The site on large ribosomal subunit protein uL13 posed a problem of mixed chemistry. Its helices and loops set lysines and arginines among hydrophobic side chains, so an antibody had to cover greasy surface while accommodating long, positively charged neighbours.

The target sequence was: MKIIDGKNAVLGRLASYAAKEALKGEDIVILNCEQVIITGNKRDIRETFESKRRRVGSGQKGPKHSRTADKIVKRTIRGMLPNHRKGRGKIALKKINCFIGIPKEFEKRKKISGKREKKTKFISVKEISK

The starting antibody Fv was: VH: QVQLVQSGAEVKKPGASVKVSCKASGYTFTKYLIQWVRQAPGQGLEWMGEIYPLFGDTEYTENFKDRVTMTRDTSTSTVYMELSSLRSEDTAVYYCAREDLSKGGYLVFDVWGQGTLVTVSS VL: DIQMTQSPSSLSASVGDRVTITCGASENIGDDLNWYQQKPGKAPKLLIYGADNLEDGVPSRFSGSGSGTDFTLTISSLQPEDFATYYCQNTKLFPWTFGQGTKVEIK

A model of the two together, with the target as the first chain:
Amino acid sequence: MKIIDGKNAVLGRLASYAAKEALKGEDIVILNCEQVIITGNKRDIRETFESKRRRVGSGQKGPKHSRTADKIVKRTIRGMLPNHRKGRGKIALKKINCFIGIPKEFEKRKKISGKREKKTKFISVKEISK
Amino acid sequence: QVQLVQSGAEVKKPGASVKVSCKASGYTFTKYLIQWVRQAPGQGLEWMGEIYPLFGDTEYTENFKDRVTMTRDTSTSTVYMELSSLRSEDTAVYYCAREDLSKGGYLVFDVWGQGTLVTVSS
Amino acid sequence: DIQMTQSPSSLSASVGDRVTITCGASENIGDDLNWYQQKPGKAPKLLIYGADNLEDGVPSRFSGSGSGTDFTLTISSLQPEDFATYYCQNTKLFPWTFGQGTKVEIK
Repeated sequence: MKIIDGKNAVLGRLASYAAKEALKGEDIVILNCEQVIITGNKRDIRETFESKRRRVGSGQKGPKHSRTADKIVKRTIRGMLPNHRKGRGKIALKKINCFIGIPKEFEKRKKISGKREKKTKFISVKEISK
Repeated sequence: QVQLVQSGAEVKKPGASVKVSCKASGYTFTKYLIQWVRQAPGQGLEWMGEIYPLFGDTEYTENFKDRVTMTRDTSTSTVYMELSSLRSEDTAVYYCAREDLSKGGYLVFDVWGQGTLVTVSS
Repeated sequence: DIQMTQSPSSLSASVGDRVTITCGASENIGDDLNWYQQKPGKAPKLLIYGADNLEDGVPSRFSGSGSGTDFTLTISSLQPEDFATYYCQNTKLFPWTFGQGTKVEIK
């Protein structure tokens, strides 16, 4: 099991790492998902996320994008897995557990830092979540 | 067929900027990270950074974080690497490469662009 | 950062020779190591992933071994097209660092 602190971790990098480790059979816990960051122009990031959330679904039954920070992170990881409904992708997705903040059971556990560096342009997952 | 096609060679003066493009085809552009690697003449491979095309979020090495900017255009399936404040030491071939996880969960750079020579001279 | 150190930096060999290249990691990376081949003027090409898995289309004379910190690329019978530079790469932990390369030259 690897317990990753999501604070200041870049979403794509964190998701790629988590997907890779889970495909190898590792159990993955991601904490502080609301503090995961997306680097780049804040307006462009918000518009991209809001476009996906505001997608007109009249007469359409496509999947809805989650608004909670833990589900945003897990959905990003799912997008990097081979077929998440079957085989290795399904098994890997089950090994990934994402949390808002730090649940009590993990408070005293050793954590791997997801990120050390801070970009000058970024938005947190909290800022695009409810 | 999965392909990465880069823009042509560039000649720049010290202090200028260069923007290299990398156009992806043959796969779902937003599903795979794009890596940037450079190689100075007669030297080894130096990893520079990566971009996640879906959201445009990036990660750079310490050596480049103050001078490099990676962006993407999802409508054209193209990533860009811009390096500013060029020095003669920045003369190199610049490669883009796709990160893939489908090979048993191992992280590989499975498809590379042809490389873009950037020459920085007075 | 995980430092990757290759040995030797260069070697000269004849067609038909057995060639061995080593790669050392500054910390344990398990089997998260790739090998690439690069010919002059060309982009690197993936040879081996996960220390010992041969990429599709790569000849069986190439093999990889090792885990943890010590890794080996072996070419069992060197061919004219194998004269190139070889790189190992850490894929355990960011950043995805490369070794400095090993140049294999014709004797």

Every structure and binding outcome here came from a prediction model, and none was measured in an assay. Numbering runs sequentially along each chain; antibody residues are marked VH or VL, and unmarked residues belong to the target. Each trial modified the incumbent, the best design up to then.

The first trial combined VH Tyr52Asn, Phe55His and Gly56Arg in CDR-H2. The tyrosine had rested against Gly12, Thr76 and Met80, the phenylalanine against Leu11, and the glycine had grazed Thr39. The variant came out far behind in the prediction, with no dependable placement. Making a hydrophobic contact patch more polar may have been costly.

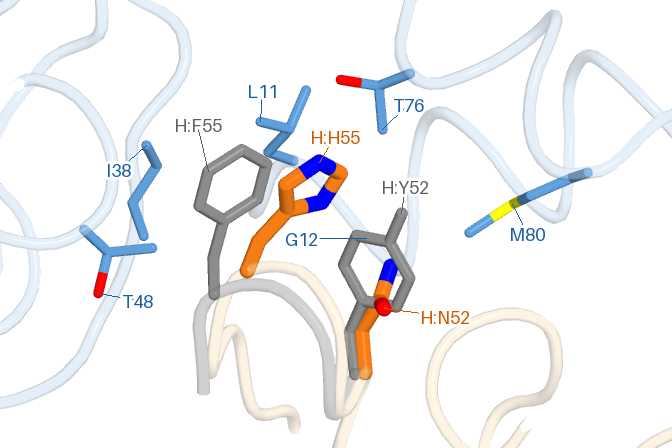
VH Phe55His and Tyr52Asn overlaid on the earlier pose near Leu11, Gly12, Thr76 and Met80, with old side chains gray, new ones orange and target residues blue. Here and below, any dashes link polar atoms that lie close in one sampled model; the description keeps to bonds found in a majority of the models.

Next came VH Asp57Ser, VH Leu101Phe and VL Thr91Asp. The aspartate had touched Val10, Ile38 and Thr39 and hydrogen-bonded to the Gly12 backbone; the leucine had met Ala19 and Lys20, which the threonine brushed. These swaps were predicted to weaken binding severely. The model could not settle the complex, leaving the cause unclear.

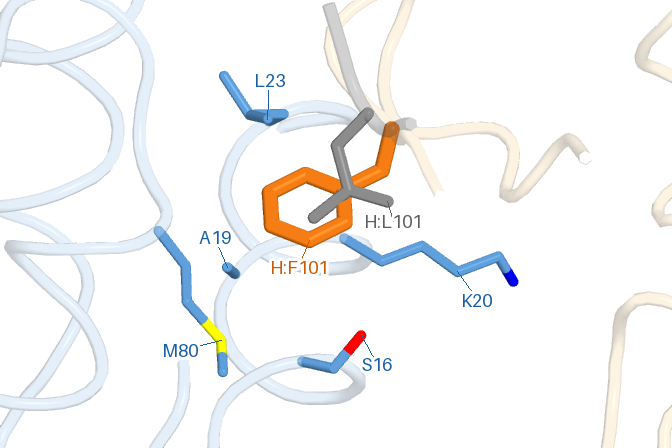
VH Leu101Phe beside Ala19, Lys20 and Leu23.

The third trial lengthened that aspartate with VH Asp57Glu and added VH Gly105Gln and Leu107Asn in CDR-H3. The glycine had skirted Lys20, Leu23, Lys24 and Arg88, while the leucine leaned on Lys20. The set was predicted to destabilize the complex greatly, and its geometry was uncertain. Crowding where the glycine had been was one possibility.

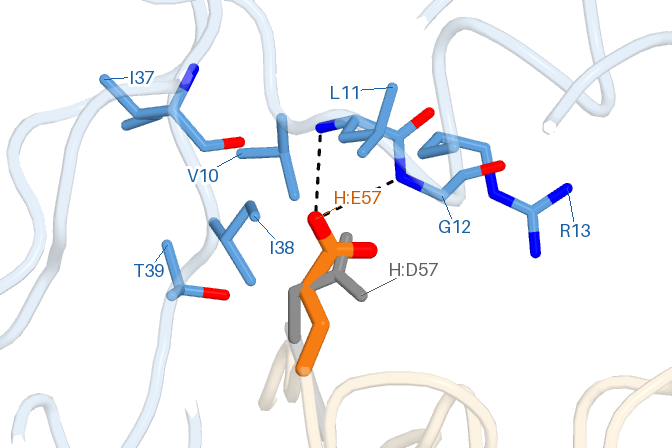
VH Asp57Glu near Val10, Gly12, Ile38 and Thr39.

VH Leu33Tyr, VH Ser102Gln and VL Asp32Trp followed. The leucine had contacted Ser16 and Met80, the serine had no regular partner, and the aspartate had formed salt bridges with Lys20 and Lys24. This design fell far behind in the prediction and gave no trustworthy structure. Added bulk or lost charge pairing could have been responsible.

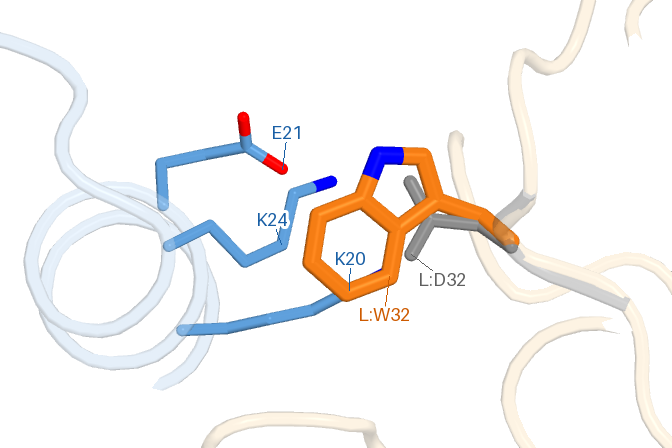
VL Asp32Trp overlaid on the earlier pose, with Lys20, Glu21 and Lys24.

The fifth trial made one swap, VH Glu99Gln, at a CDR-H3 residue that hydrogen-bonded to Ser16. It was predicted to strengthen binding and became the incumbent. Glutamine kept the bond; elsewhere, VH Lys31 gained one to the Gly79 backbone, VL Phe94 reached Arg116, and VH Thr58 lost a bond to Thr39. The glutamate had lacked a salt bridge, so an amide probably did the same job without the cost of shielding a charge from water.

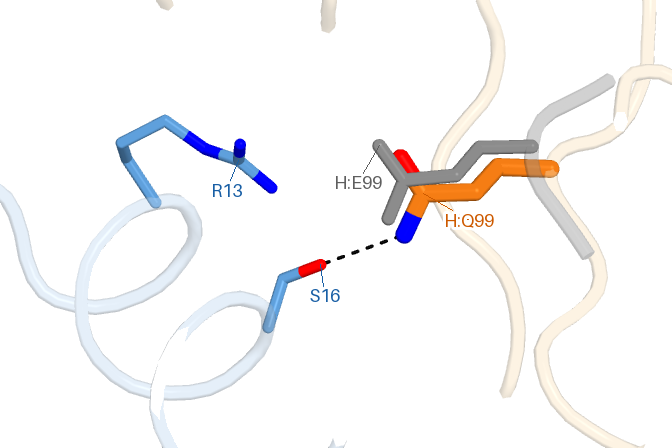
VH Glu99Gln with Arg13 and Ser16.

VH Leu54Ile, Glu59Asp and Gly105Tyr were then tried together. The leucine had touched Lys52, the glycine had lain near Lys20, Leu23 and Lys24, and the glutamate had contacted Val10 and Arg13 while pairing with Arg116 and Lys118. Binding was predicted to weaken sharply, with no reliable arrangement emerging. A shorter acid might have missed its partners, or the ring might have lacked room.

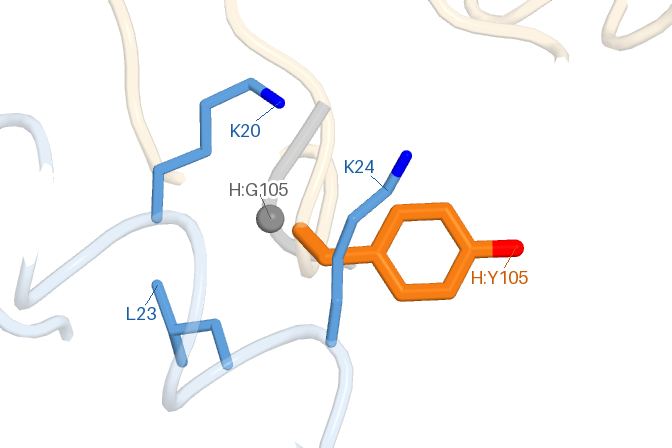
VH Gly105Tyr overlaid on the earlier pose beside Lys20, Leu23 and Lys24.

The seventh trial brought VH Tyr52Phe, VH Leu101Ile and VL Pro95Leu. The tyrosine still covered Gly12, Thr76 and Met80, the leucine met Ala19 and Lys20, and the proline made no lasting contact. The trio came out ahead in the prediction and was carried forward. Phenylalanine kept the same partners, suggesting that the hydroxyl was dispensable. Isoleucine added Leu23, and VL Leu95 just reached Arg116. Better hydrophobic fit was plausible, though this trial could not apportion credit.

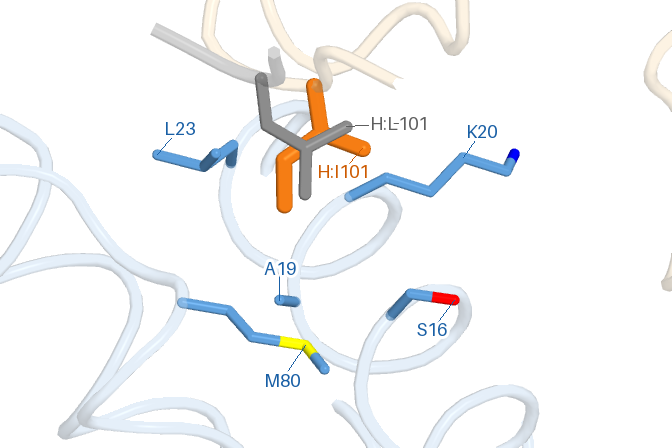
VH Leu101Ile among Ala19, Lys20, Leu23 and Met80.

VH Ser102Asp, VH Tyr106Ile and VL Asp32Gly altered, respectively, an unengaged serine, a ring lying against Lys24, and the acid bridging Lys20 and Lys24. Together they were predicted to destabilize the complex. VH Asp102 found Arg88, but the other two positions lost contact. One new salt bridge apparently did not repay those losses.

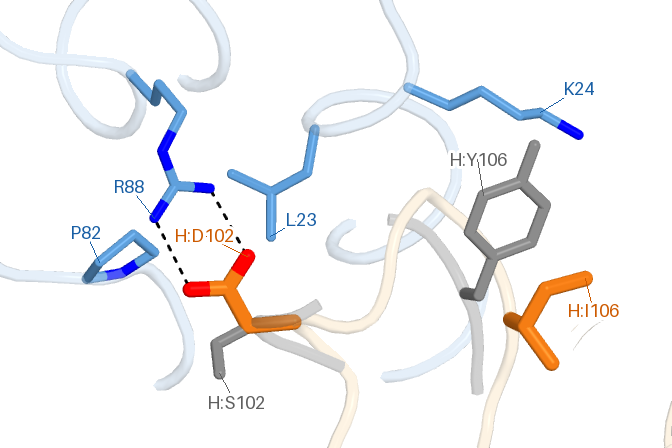
VH Ser102Asp and Tyr106Ile near Lys24 and Arg88.

The ninth trial joined VH Gln99Met, VH Leu107Tyr and VL Trp96Ile. The glutamine had bonded to Ser16, the leucine had contacted only Lys20, and the tryptophan had brushed Arg13. The combination was predicted to stabilize the complex and became the incumbent. VH Tyr107 spread across Arg13, Ser16, Tyr17 and Lys20, hydrogen-bonding to Ser16 and the Tyr17 backbone. VH Met99, Leu33 and Glu50 also met Arg13, which VL Ile96 still grazed. This broader coverage seemingly outweighed lost salt bridges, including that from VL Asp32 to Lys20.

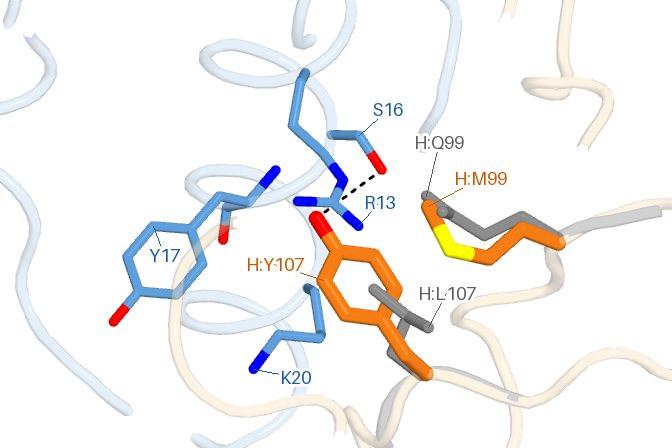
VH Leu107Tyr and Gln99Met with Arg13, Ser16, Tyr17 and Lys20.

VH Ile101Leu then restored the original residue where isoleucine touched Ala19, Lys20, Leu23 and Met80. The prediction put it behind. Leucine reached only Ser16 and Ala19, and VH Tyr107 slipped off Arg13. Since these side chains are isomers, shape probably mattered: branching nearer the backbone seemed to fit this patch better.

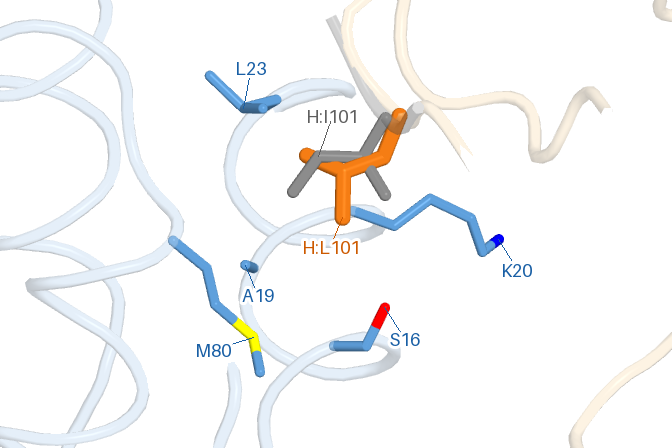
VH Ile101Leu near Ser16, Ala19, Leu23 and Met80.

The eleventh trial combined VH Met99Asp, VL Asp31Gln and VL Phe94Trp. The methionine had lain against Arg13, the aspartate had paired with Lys24, and the phenylalanine had touched Tyr17 and Gly114 while its backbone bonded to Arg13. A large weakening of binding was predicted. Tryptophan kept those contacts and VH Asp99 paired with Lys20, but VL Gln31 disengaged and VH Tyr107 lost its Arg13 contact and Ser16 bond. Returning an acid to VH 99 may have disturbed that cluster, although the swaps were not separated.

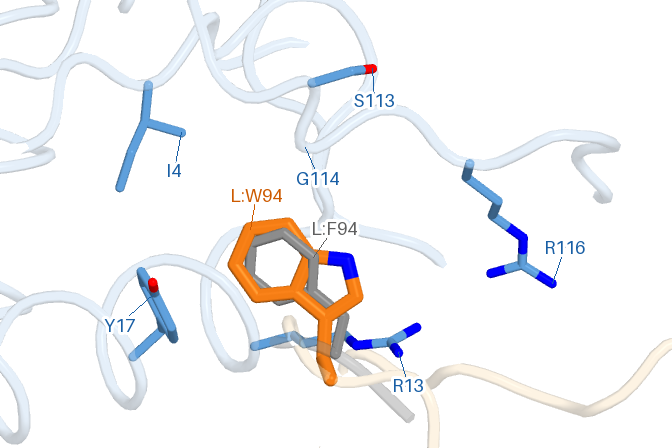
VL Phe94Trp with Arg13, Tyr17 and Gly114.

VH Phe55Tyr, VH Asp57Gln and VL Asp32Val came next. The ring had contacted Leu11, Thr48 and Phe49, VH Asp57 had held its place by Gly12 and Thr39, and VL Asp32 now only skimmed Lys20 and Lys24. The variant came out behind in the prediction. Tyrosine bonded to Thr76 and glutamine to the Leu11 and Gly12 backbones, but they gave up Thr48 and Thr39 respectively, and valine engaged nothing. The extra hydrogen bonds perhaps came at the expense of fit.

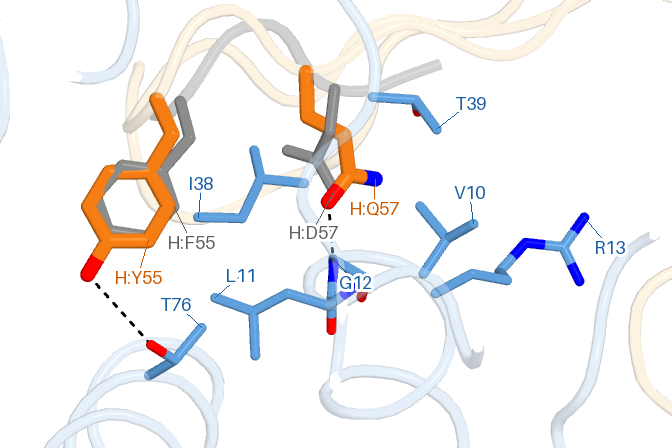
VH Phe55Tyr and Asp57Gln near Leu11, Gly12, Thr39 and Thr76.

VH Tyr107Leu, on its own, removed the ring spanning Arg13, Ser16, Tyr17 and Lys20. It was predicted to weaken binding. Leucine retained only Lys20, and a restored salt bridge from VL Asp32 to that lysine did not compensate. This isolated the tyrosine's value, which likely lay in combining a broad face with a hydrogen-bonding hydroxyl.

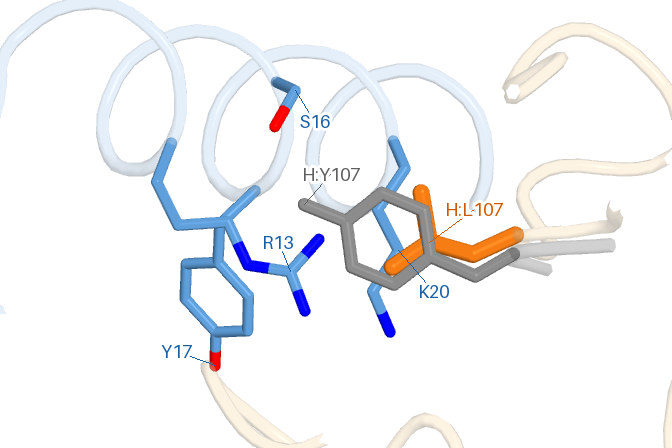
VH Tyr107Leu beside Arg13, Ser16, Tyr17 and Lys20.

VL Leu93His changed a CDR-L3 residue resting on Tyr17. Predicted binding was essentially unchanged, and the incumbent stayed. Histidine kept the contact and added a hydrogen bond to Tyr17, which perhaps merely replaced one with water.

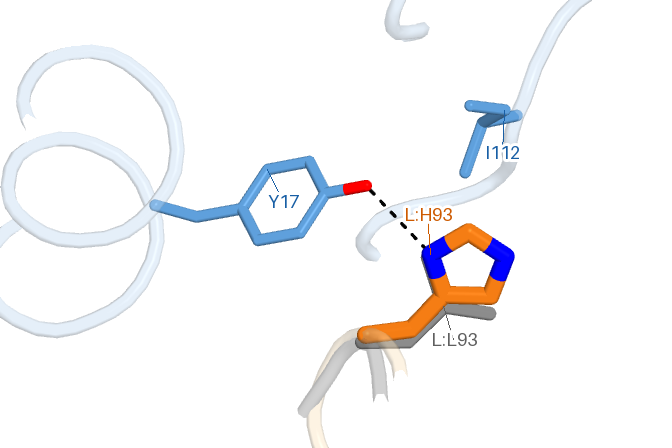
VL Leu93His with Tyr17 and Ile112.

VL Leu93Glu put an acid in place of the same Tyr17 neighbour. It finished about level in the prediction, so leucine remained. Glutamate also touched Tyr17, suggesting a partly exposed position tolerant of varied chemistry.

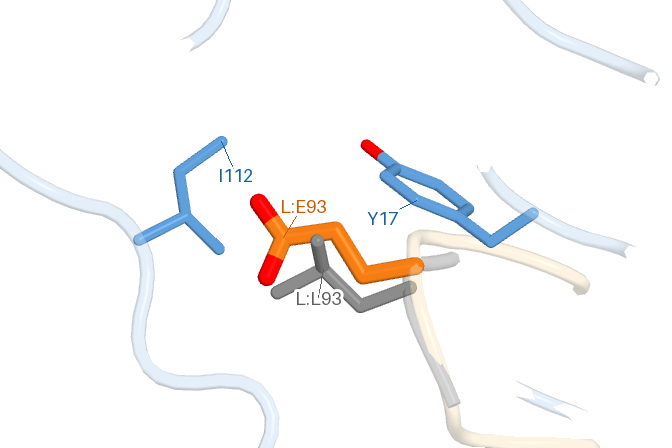
VL Leu93Glu with Tyr17 and Ile112.

VH Met99Tyr replaced the flexible side chain against Arg13 with a ring. The swap was predicted to destabilize the complex. The new tyrosine made no persistent contact, VH Tyr107 lost Arg13, and VH Glu59 lost Arg116. A rigid ring probably fitted poorly where the slimmer glutamine and methionine had been accommodated.

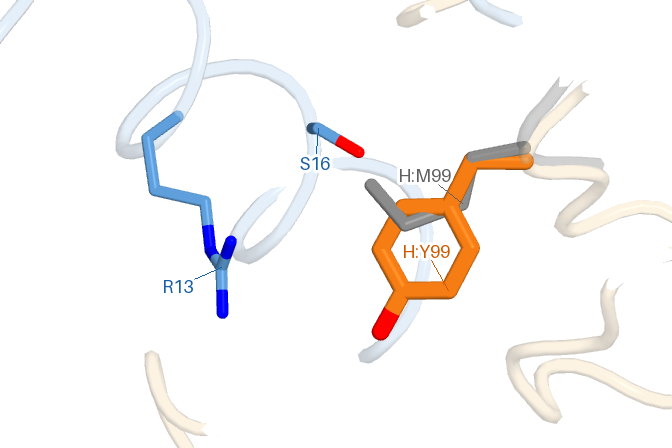
VH Met99Tyr near Arg13 and Ser16.

Another trial combined VH Phe55Thr, VH Tyr106Leu and VL Asp31Glu. The phenylalanine had covered Leu11, Thr48 and Phe49, while the tyrosine and aspartate both engaged Lys24. These came out behind in the prediction. Threonine kept only Phe49, leucine merely grazed Lys20, and glutamate lost the salt bridge despite keeping the charge. Reduced hydrophobic coverage and the release of Lys24 were both plausible causes.

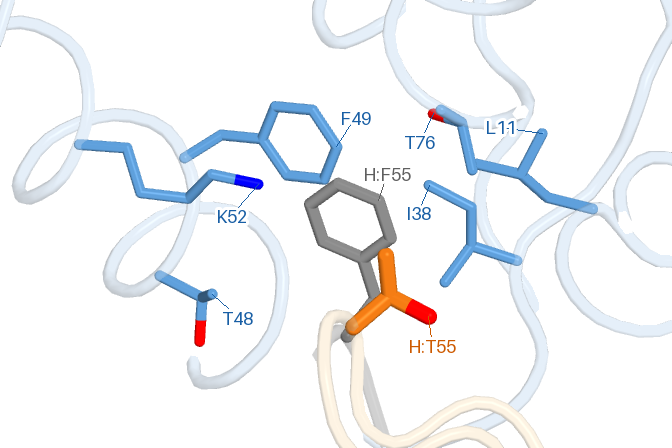
VH Phe55Thr near Leu11, Thr48 and Phe49.

The best design was therefore that of the ninth trial, carrying VH Tyr52Phe, Glu99Met, Leu101Ile and Leu107Tyr with VL Pro95Leu and Trp96Ile. It came out far ahead of the start in the prediction, with a confidently modelled interface.

Its sequence was: VH: QVQLVQSGAEVKKPGASVKVSCKASGYTFTKYLIQWVRQAPGQGLEWMGEIFPLFGDTEYTENFKDRVTMTRDTSTSTVYMELSSLRSEDTAVYYCARMDISKGGYYVFDVWGQGTLVTVSS VL: DIQMTQSPSSLSASVGDRVTITCGASENIGDDLNWYQQKPGKAPKLLIYGADNLEDGVPSRFSGSGSGTDFTLTISSLQPEDFATYYCQNTKLFLITFGQGTKVEIK

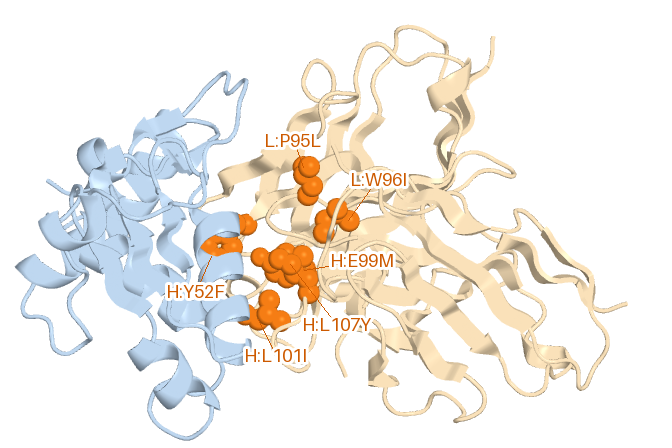
The whole final complex, with the target pale blue, the binder pale orange and side chains differing from the start as orange spheres.

The predictions favored close-fitting coverage of the helical surface from Arg13 to Leu23. Single swaps supported tyrosine at VH 107, isoleucine at VH 101, and a flexible, uncharged residue at VH 99, while VL 93 was permissive. With less certainty, because the evidence came from grouped swaps, they favored phenylalanines at VH 52 and 55 over Met80 and Leu11, aspartate at VH 57 by the Gly12 backbone, and VH Tyr106 with VL Asp31 at Lys24. VH Glu50 and Glu59 supplied modelled salt bridges to Arg13 and Arg116.

The changes to avoid were an acid or a ring at VH 99 and, more tentatively, larger residues at VH Gly105 or small polar replacements for the CDR-H2 rings. Even on this basic target, the predictions did not favor giving up existing packing for an extra salt bridge or hydrogen bond.